Biochemist: The target is a polymerase beta nucleotidyltransferase domain-containing protein from Collinsella: MSDKVDAILKKSIDDVARDVPGYRSVLTRREAIAVARRVLALFPVTAAALFGSFARGEQTDKSDLDFLISFSPSARAGDVEDVRVALEYATGRGVDVVSTLDGQSRQFRDSATRDGVKILG

The starting minibinder is: MSEKEKEFLKELEEALKEIEEMEKSGASLDEILQKQFEIFKVLVENPYASKAQMKRMFLAIQKYAEELVNQ

Modelled complex:
């Protein structure tokens, strides 16, 4: 998915969250896990964990969601970005998807390992 | 088929028809995309929505976003 398409989709998510009566972002870890399970079933995902503020129960109304997601060997190059976008639509929040801890900072790896809450796998 | 499942399918059919009417009436791509996001959220939250329905809606959203970029 191109960077231009992603920007348009992100803006539309923000507009829907603001303008549609009854629409709201997920608020809790439990909601985030439930929504993520439904979305990830659409993709060749073998394991997933929530980490960051939502995993710790420290989230605010402005917090992003952080997911560590493992893909099957059958996954296509675009699946990581498609998963990220689908999760943003479904949760009403910014989403970061990490498919490997390799190349991440030591702080990031320690946080993901310490805080990870299993979604599936 | 349960009463709640019948209600969901009727509501989904009506929502998809509304998108069709918006297209016929010349609604902007932005308006149609916003409606599609609303439907996708409902599908994700509803236990009676199938994976196929959710996937088709997600792909439709991507198509409309691509068209908007190309305006």
């Amino acid at each position: 998915m191109s960077d231009k398409v992603d920007a348009i989709l992100k803006k539309s998510i923000d507009d829907v969250a603001r303008d549609v009566p009854g629409y709201r972002s997920v608020l809790t870890r439990r909601e985030a896990i439930a929504v993520a399970r439904r979305v990830l079933a659409l993709f060749p995902v073998t394991a997933a964990a929530l980490f960051g503020s939502f995993a710790r129960g420290e989230q605010t109304d402005k917090s992003d969601l952080d997911f560590l997601i493992s893909f099957s060997p059958s996954a296509r190059a675009g699946d990581v970005e498609d998963v990220r976008v689908a999760l943003e639509y479904a949760t009403g929040r910014g989403v970061d998807v990490v498919s490997t801890l390799d190349g991440q900072s030591r702080q990031f790896r320690d946080s993901a390992t310490r805080d990870g809450v299993k979604i599936l796998g | 088929m349960s009463e709640k499942e019948k209600e969901f399918l009727k509501e989904l059919e009506e929502a998809l028809k509304e998108i069709e009417e918006m297209e016929k009436s010349g609604a902007s791509l932005d308006e149609i995309l916003q409606k599609q996001f609303e439907i996708f959220k409902v599908l994700v939250e509803n236990p009676y929505a199938s994976k196929a329905q959710m996937k088709r809606m997600f792909l439709a959203i991507q198509k409309y976003a691509e068209e908007l970029v190309n305006q």

Structural biologist: All structures and outcomes here come from a model, so they are plausible but unverified predictions.

Biochemist: The first step is Val44→Arg, in the binder's second helix, with no dependable starting contacts. Does predicted binding go down?

Structural biologist: Yes. Neither version docks convincingly, so the cause is unclear. The starting design remains the template for further substitutions.

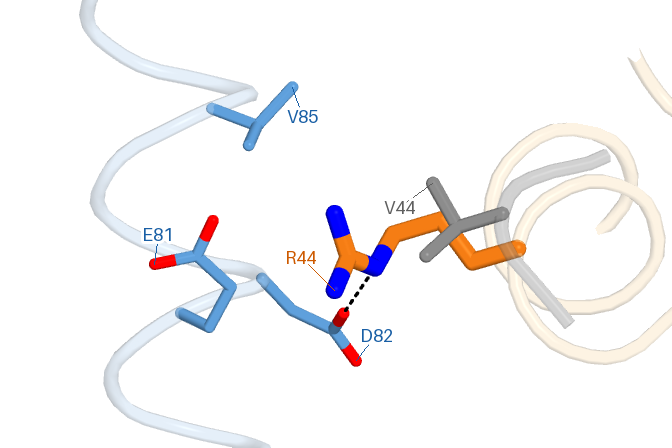
Val44→Arg near target Glu81, Asp82 and Val85, old binder overlaid on the new pose, with the old side chain gray, the new orange and target residues blue. The close-ups each come from a single predicted structure, whose polar contacts are dashed; some don't hold up in repeat predictions, and the text doesn't count them.

Biochemist: Is Lys51→Pro, in the third helix and also without known contacts, harmful or helpful?

Structural biologist: Harmful, the model suggests, and discarded. Docking stays uncertain, though proline might disturb the helix.

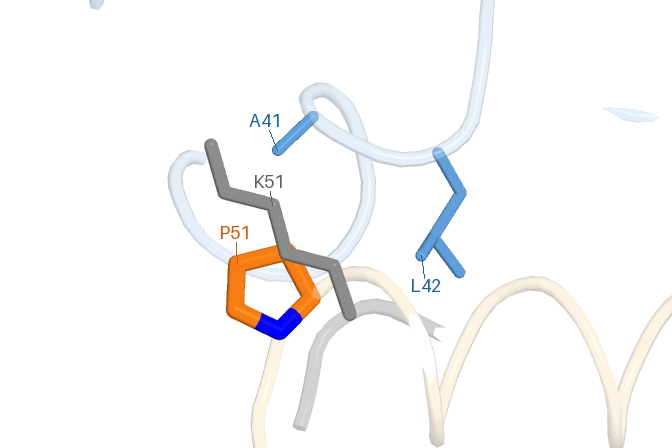
Lys51→Pro near target Ala41 and Leu42, old binder overlaid on the new pose.

Biochemist: How would you classify Ala65→Arg, further along that unplaced helix?

Structural biologist: Strongly affinity-enhancing in the prediction, and it becomes the template. A definite pose appears, with arginine against target Leu9 and Val85, salt-bridged to Glu81, though near the like-charged Arg84. Its long, charge-tipped chain probably helps anchor the helix.

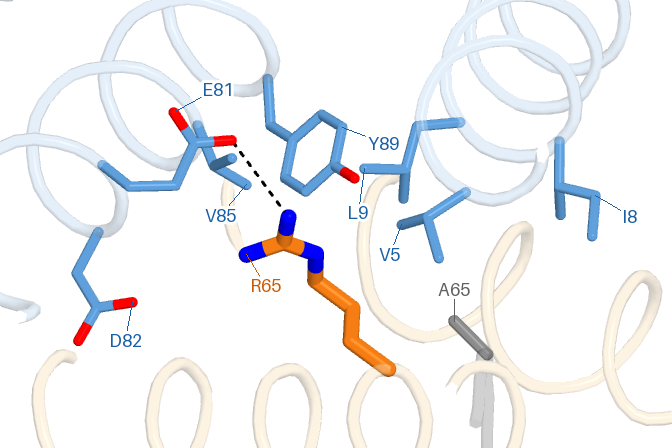
Ala65→Arg with target Leu9, Glu81 and Val85.

Biochemist: Next come Lys41→Trp and Ala49→Glu together. The second-helix lysine touches target Tyr23 and hydrogen-bonds to the backbone of Arg24 and Ala90; the loop alanine's backbone bonds to target Arg38. Does predicted binding fall?

Structural biologist: Yes, sharply, and both are dropped. No reliable pose survives, and either substitution could be responsible.

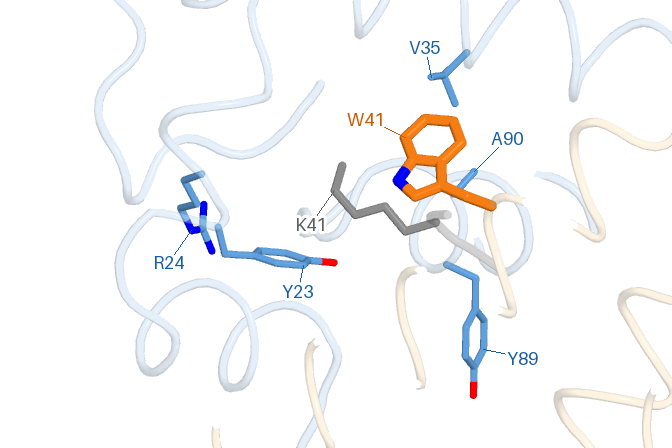
Lys41→Trp with target Tyr23, Arg24 and Ala90.

Biochemist: Third-helix Leu68 grazes target Ile8. Does Leu68→Ile hurt or help?

Structural biologist: It is predicted to hurt badly, so leucine stays. Docking becomes uncertain, which so light a contact hardly explains.

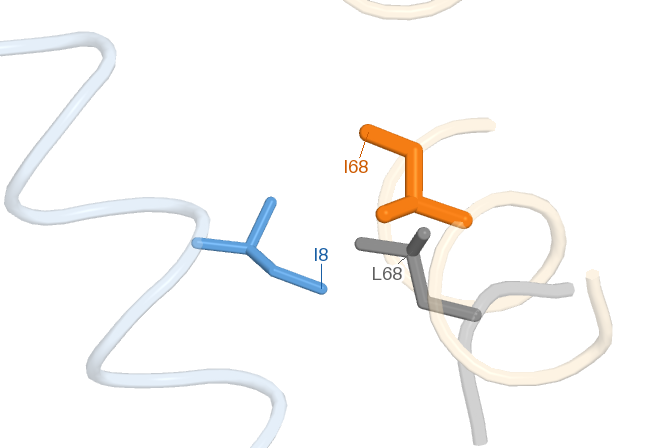
Leu68→Ile with target Ile8.

Biochemist: Second-helix Phe37 lies against target Leu9, Ser12 and Tyr89. Which category fits Phe37→Ile?

Structural biologist: Strongly affinity-enhancing, as computed, and it joins the template. Isoleucine meets target Val16 and Tyr89. Binder Leu33 gains target Ser12, Phe40 gains Ala90, and Gln62 hydrogen-bonds to Tyr89, although Arg65 loses Leu9 and its salt bridge. The smaller hydrophobe may let the helices seat better.

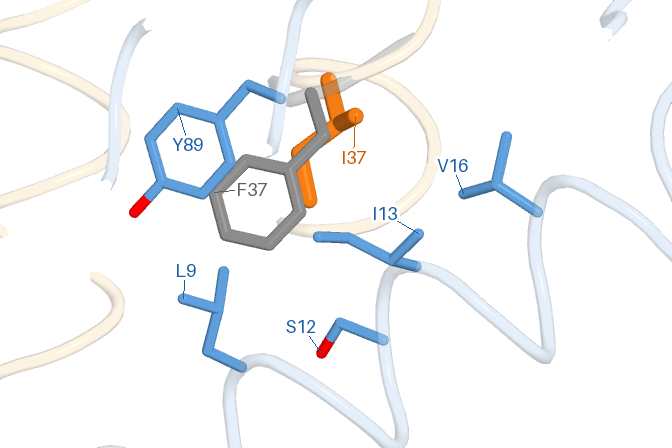
Phe37→Ile with target Leu9, Ser12, Val16 and Tyr89.

Biochemist: Now Ala49→Glu alone, where the backbone bonds to target Arg38. Does modelled binding decline?

Structural biologist: Yes, steeply, so alanine stays. Despite the prospect of pairing charges with Arg38, the binder loses its defined pose. The loop may need a small residue.

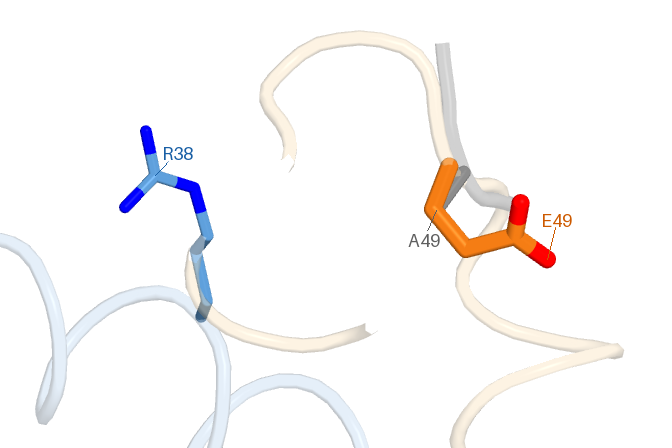
Ala49→Glu with target Arg38.

Biochemist: Val44 now nestles against target Val35, Val39 and Ala90, its backbone bonded to Arg38. Is Val44→Leu a help or a harm?

Structural biologist: A predicted harm, and not kept. Leucine retains the bond but trades Val35 for packing against Arg38, while binder Leu33, Gln34 and Ile37 lose contacts. Extra bulk may lever the helix away.

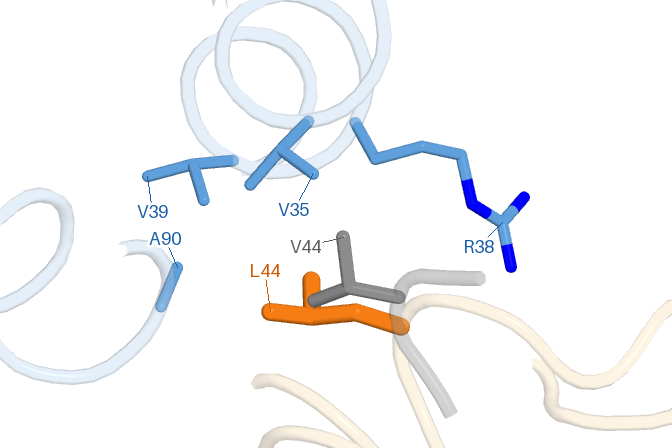
Val44→Leu with target Val35, Arg38, Val39 and Ala90.

Biochemist: Loop residue Asn46 also bonds to target Arg38 through its backbone. How does Asn46→Ser classify?

Structural biologist: Neutral in the model, leaving the template unchanged. The pose shifts and binder Leu33 and Gln34 lose packing, but the bond persists, presumably because it needs no particular side chain.

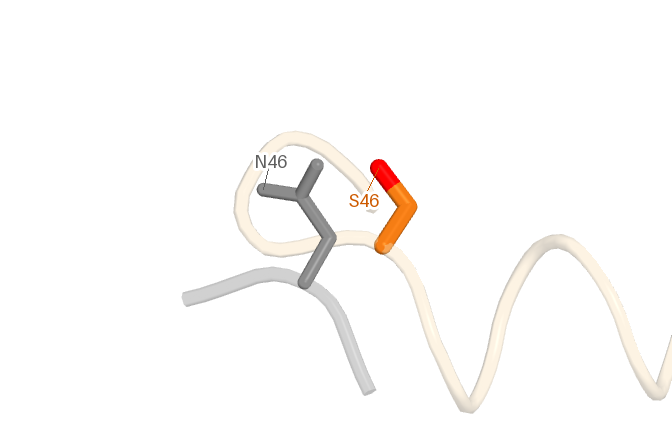
Asn46→Ser, with no target residue close enough to draw.

Biochemist: Second-helix Gln34 rests on target Asp15 and Val16. Does Gln34→Tyr lower expected binding?

Structural biologist: No, it stays level, and glutamine remains. Tyrosine adds target Ser12 while binder Leu33 loses it, and Arg65 regains target Leu9. The gains and loss seem to cancel.

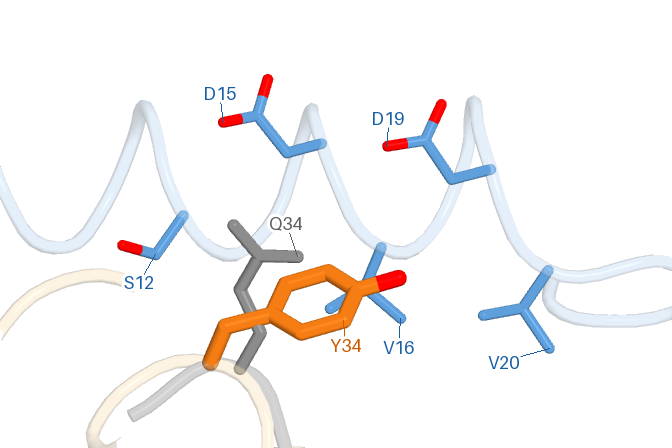
Gln34→Tyr with target Ser12, Asp15 and Val16.

Biochemist: Back at the loop alanine bonded to target Arg38, is Ala49→Tyr harmful or helpful?

Structural biologist: Very harmful by prediction, and rejected. Tyrosine leans on Arg38, but the backbone bond goes, as do that arginine's contacts with binder Leu43 and Met54. The ring probably crowds the site.

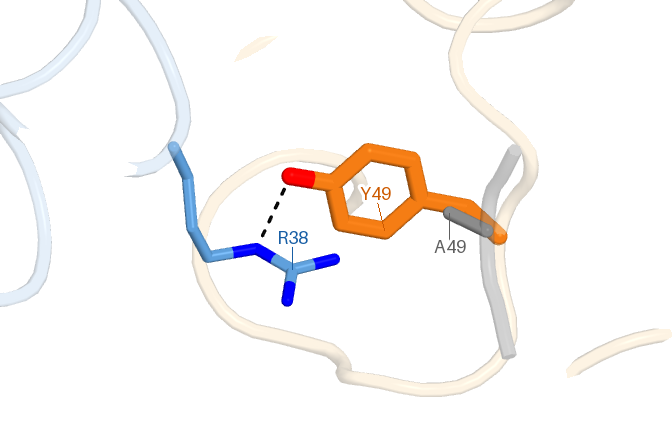
Ala49→Tyr with target Arg38.

Biochemist: Ala49→Ile comes with Lys55→His. The alanine holds target Arg38, and the third-helix lysine hydrogen-bonds to target Leu42's backbone. What class is this pair?

Structural biologist: Strongly affinity-reducing, as modelled, with no dependable pose. Neither is kept. This fits crowding at position 49, but histidine's shorter reach could also matter.

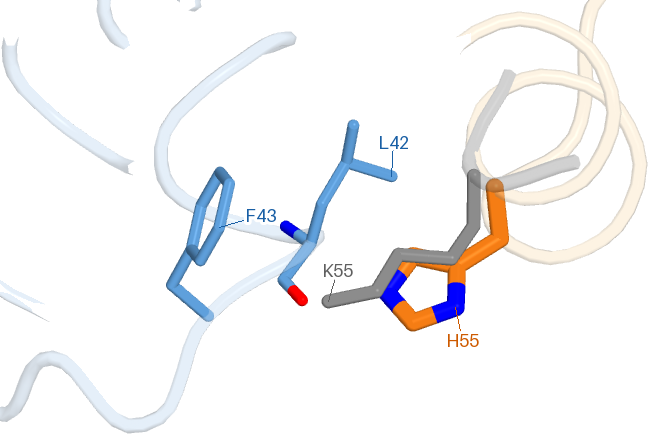
Lys55→His with target Leu42 and Phe43, variant overlaid on the earlier pose.

Biochemist: Take Lys41→Arg with Arg65→Lys. Lys41 engages target Tyr23, Arg24 and Ala90; Arg65 now only brushes target Val5, Leu9, Val85 and Tyr89. Does predicted binding drop?

Structural biologist: No, it holds level, and the template stands. Arg41 skims target Tyr89 and Ala90, Lys65 packs against Leu9, and some second-helix contacts disappear. Keeping both long and positive may suffice, though opposing effects could be hidden.

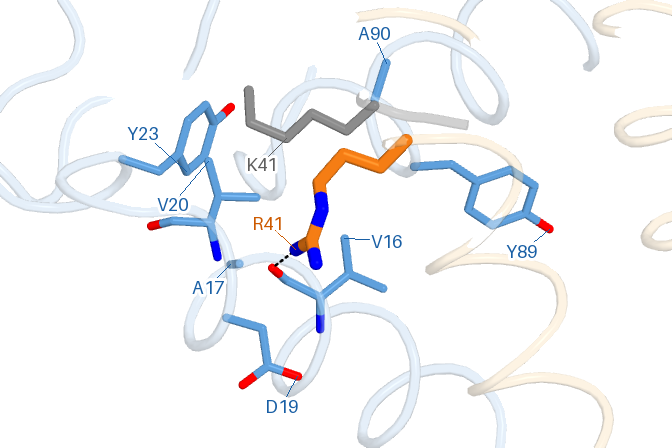
Lys41→Arg with target Tyr23, Tyr89 and Ala90.

Biochemist: Third-helix Gln62 hydrogen-bonds to target Tyr89. Does Gln62→Glu help or hurt?

Structural biologist: The model says it hurts, so glutamine stays. The bond survives, but the new negative charge sits near target Asp82. Repulsion may explain why the pose shifts and the second helix sheds contacts.

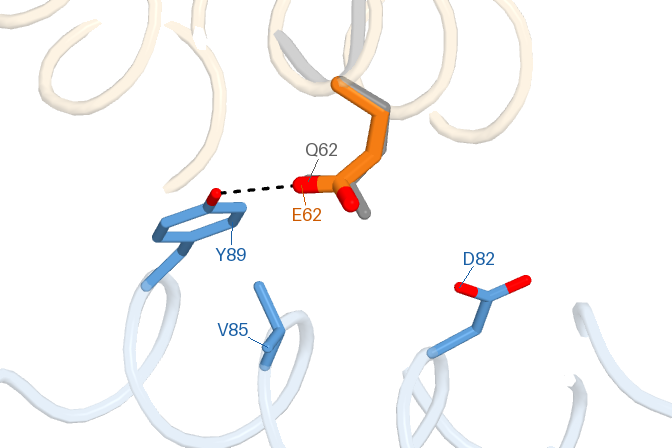
Gln62→Glu with target Asp82, Val85 and Tyr89, old binder overlaid on the new pose.

Biochemist: Its neighbor Ile61 packs against that same tyrosine. How do you class Ile61→Asp?

Structural biologist: Strongly affinity-reducing in the prediction, and discarded. Aspartate still touches target Tyr89, but binder Gln62 loses its bond there. A charge likely suits the aromatic surface poorly.

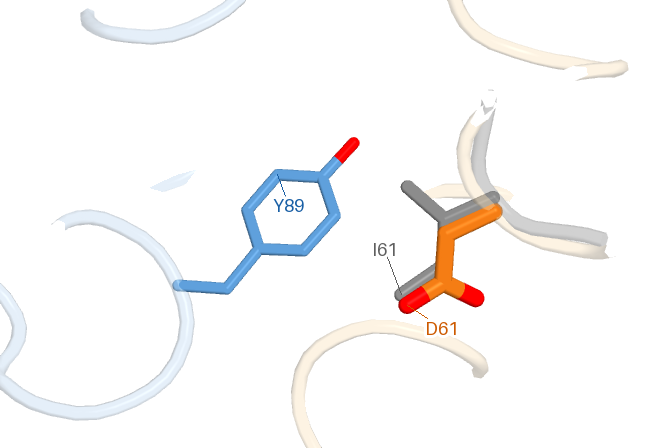
Ile61→Asp with target Tyr89.

Biochemist: Leu68 now sits against target Ile8. Does Leu68→Ala weaken computed binding?

Structural biologist: No, it is about level, and the template stands. The contact vanishes and the pose shifts, so that packing looks dispensable. Isoleucine's earlier penalty may instead reflect its branching near the backbone, which helices tolerate less well.

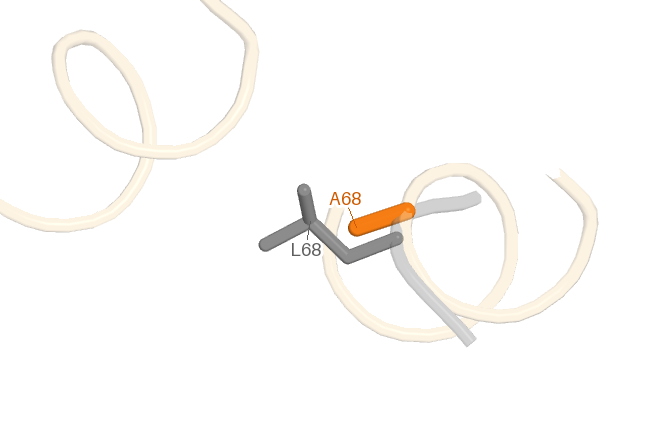
Leu68→Ala, old binder overlaid on the new pose, with no target residue close enough to draw.

Biochemist: Are Val44→Ile and Ile61→Leu together harmful or helpful? The old residues cover target Val35, Val39 and Ala90, and target Tyr89, respectively.

Structural biologist: Very harmful, the prediction suggests, so both go. Leu61 keeps Tyr89 and Arg65 recovers its salt bridge, but Ile44 loses Val35, and binder Phe40 and Ala49 lose target Ala90 and Arg38. Crowding at 44 is plausible, though the substitutions cannot be separated.

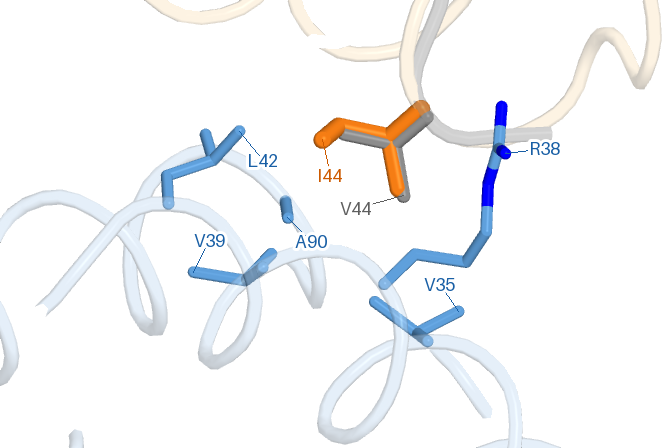
Val44→Ile with target Val35, Arg38, Val39 and Ala90.

Biochemist: Consider Lys4→Glu with Val69→Ala. The first-helix lysine has no lasting target contact; the third-helix valine touches target Val5 and bonds through its backbone to the target's own Lys4. Enhancing, reducing or neutral?

Structural biologist: Affinity-enhancing, as predicted, and both are adopted. Glu4 makes no steady contact, and Ala69 keeps only the backbone bond. Binder Arg65 packs against target Leu9, while Lys41 loses its bond to Ala90. These contacts neither clearly explain the gain nor show which substitution supplies it.

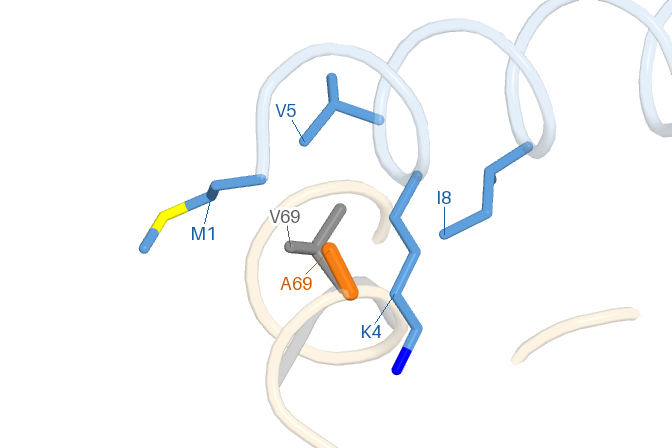
Val69→Ala with target Lys4, Val5 and Ile8.

Biochemist: Which design comes out best overall?

Structural biologist: That one, carrying Lys4→Glu, Phe37→Ile, Ala65→Arg and Val69→Ala, with a well-defined modelled interface and far better predicted binding than the start: MSEEEKEFLKELEEALKEIEEMEKSGASLDEILQKQIEIFKVLVENPYASKAQMKRMFLAIQKYREELANQ

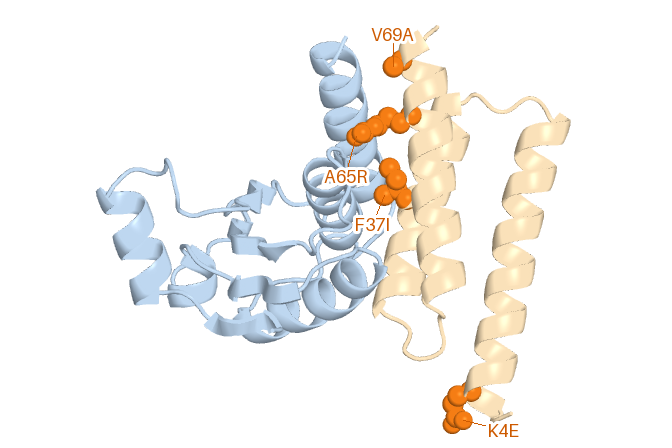
The final complex, target pale blue and binder pale orange, with side chains that differ from the start as orange spheres.

Biochemist: So what does this target want?

Structural biologist: The predictions favor hydrophobic packing around target Tyr89, from binder Ile37, Phe40, Phe58 and Ile61, though the phenylalanines are never varied. Position 37 prefers isoleucine to phenylalanine. Neutral Gln62 bonds to target Asp82 and Tyr89, and a long positive residue suits 65, where arginine finally lies along target Val5, Ile8 and Leu9 and bonds to Tyr89.

Target Arg38 is held by the binder's backbone at 43, 44, 46 and 49, an arrangement that appears to need compact Val44 and small Ala49. Positions 34 and 46 look more forgiving, and 68 accepts alanine. The model argues against bulk at 44 or 49, acids at 61 or 62, proline at 51 and isoleucine at 68.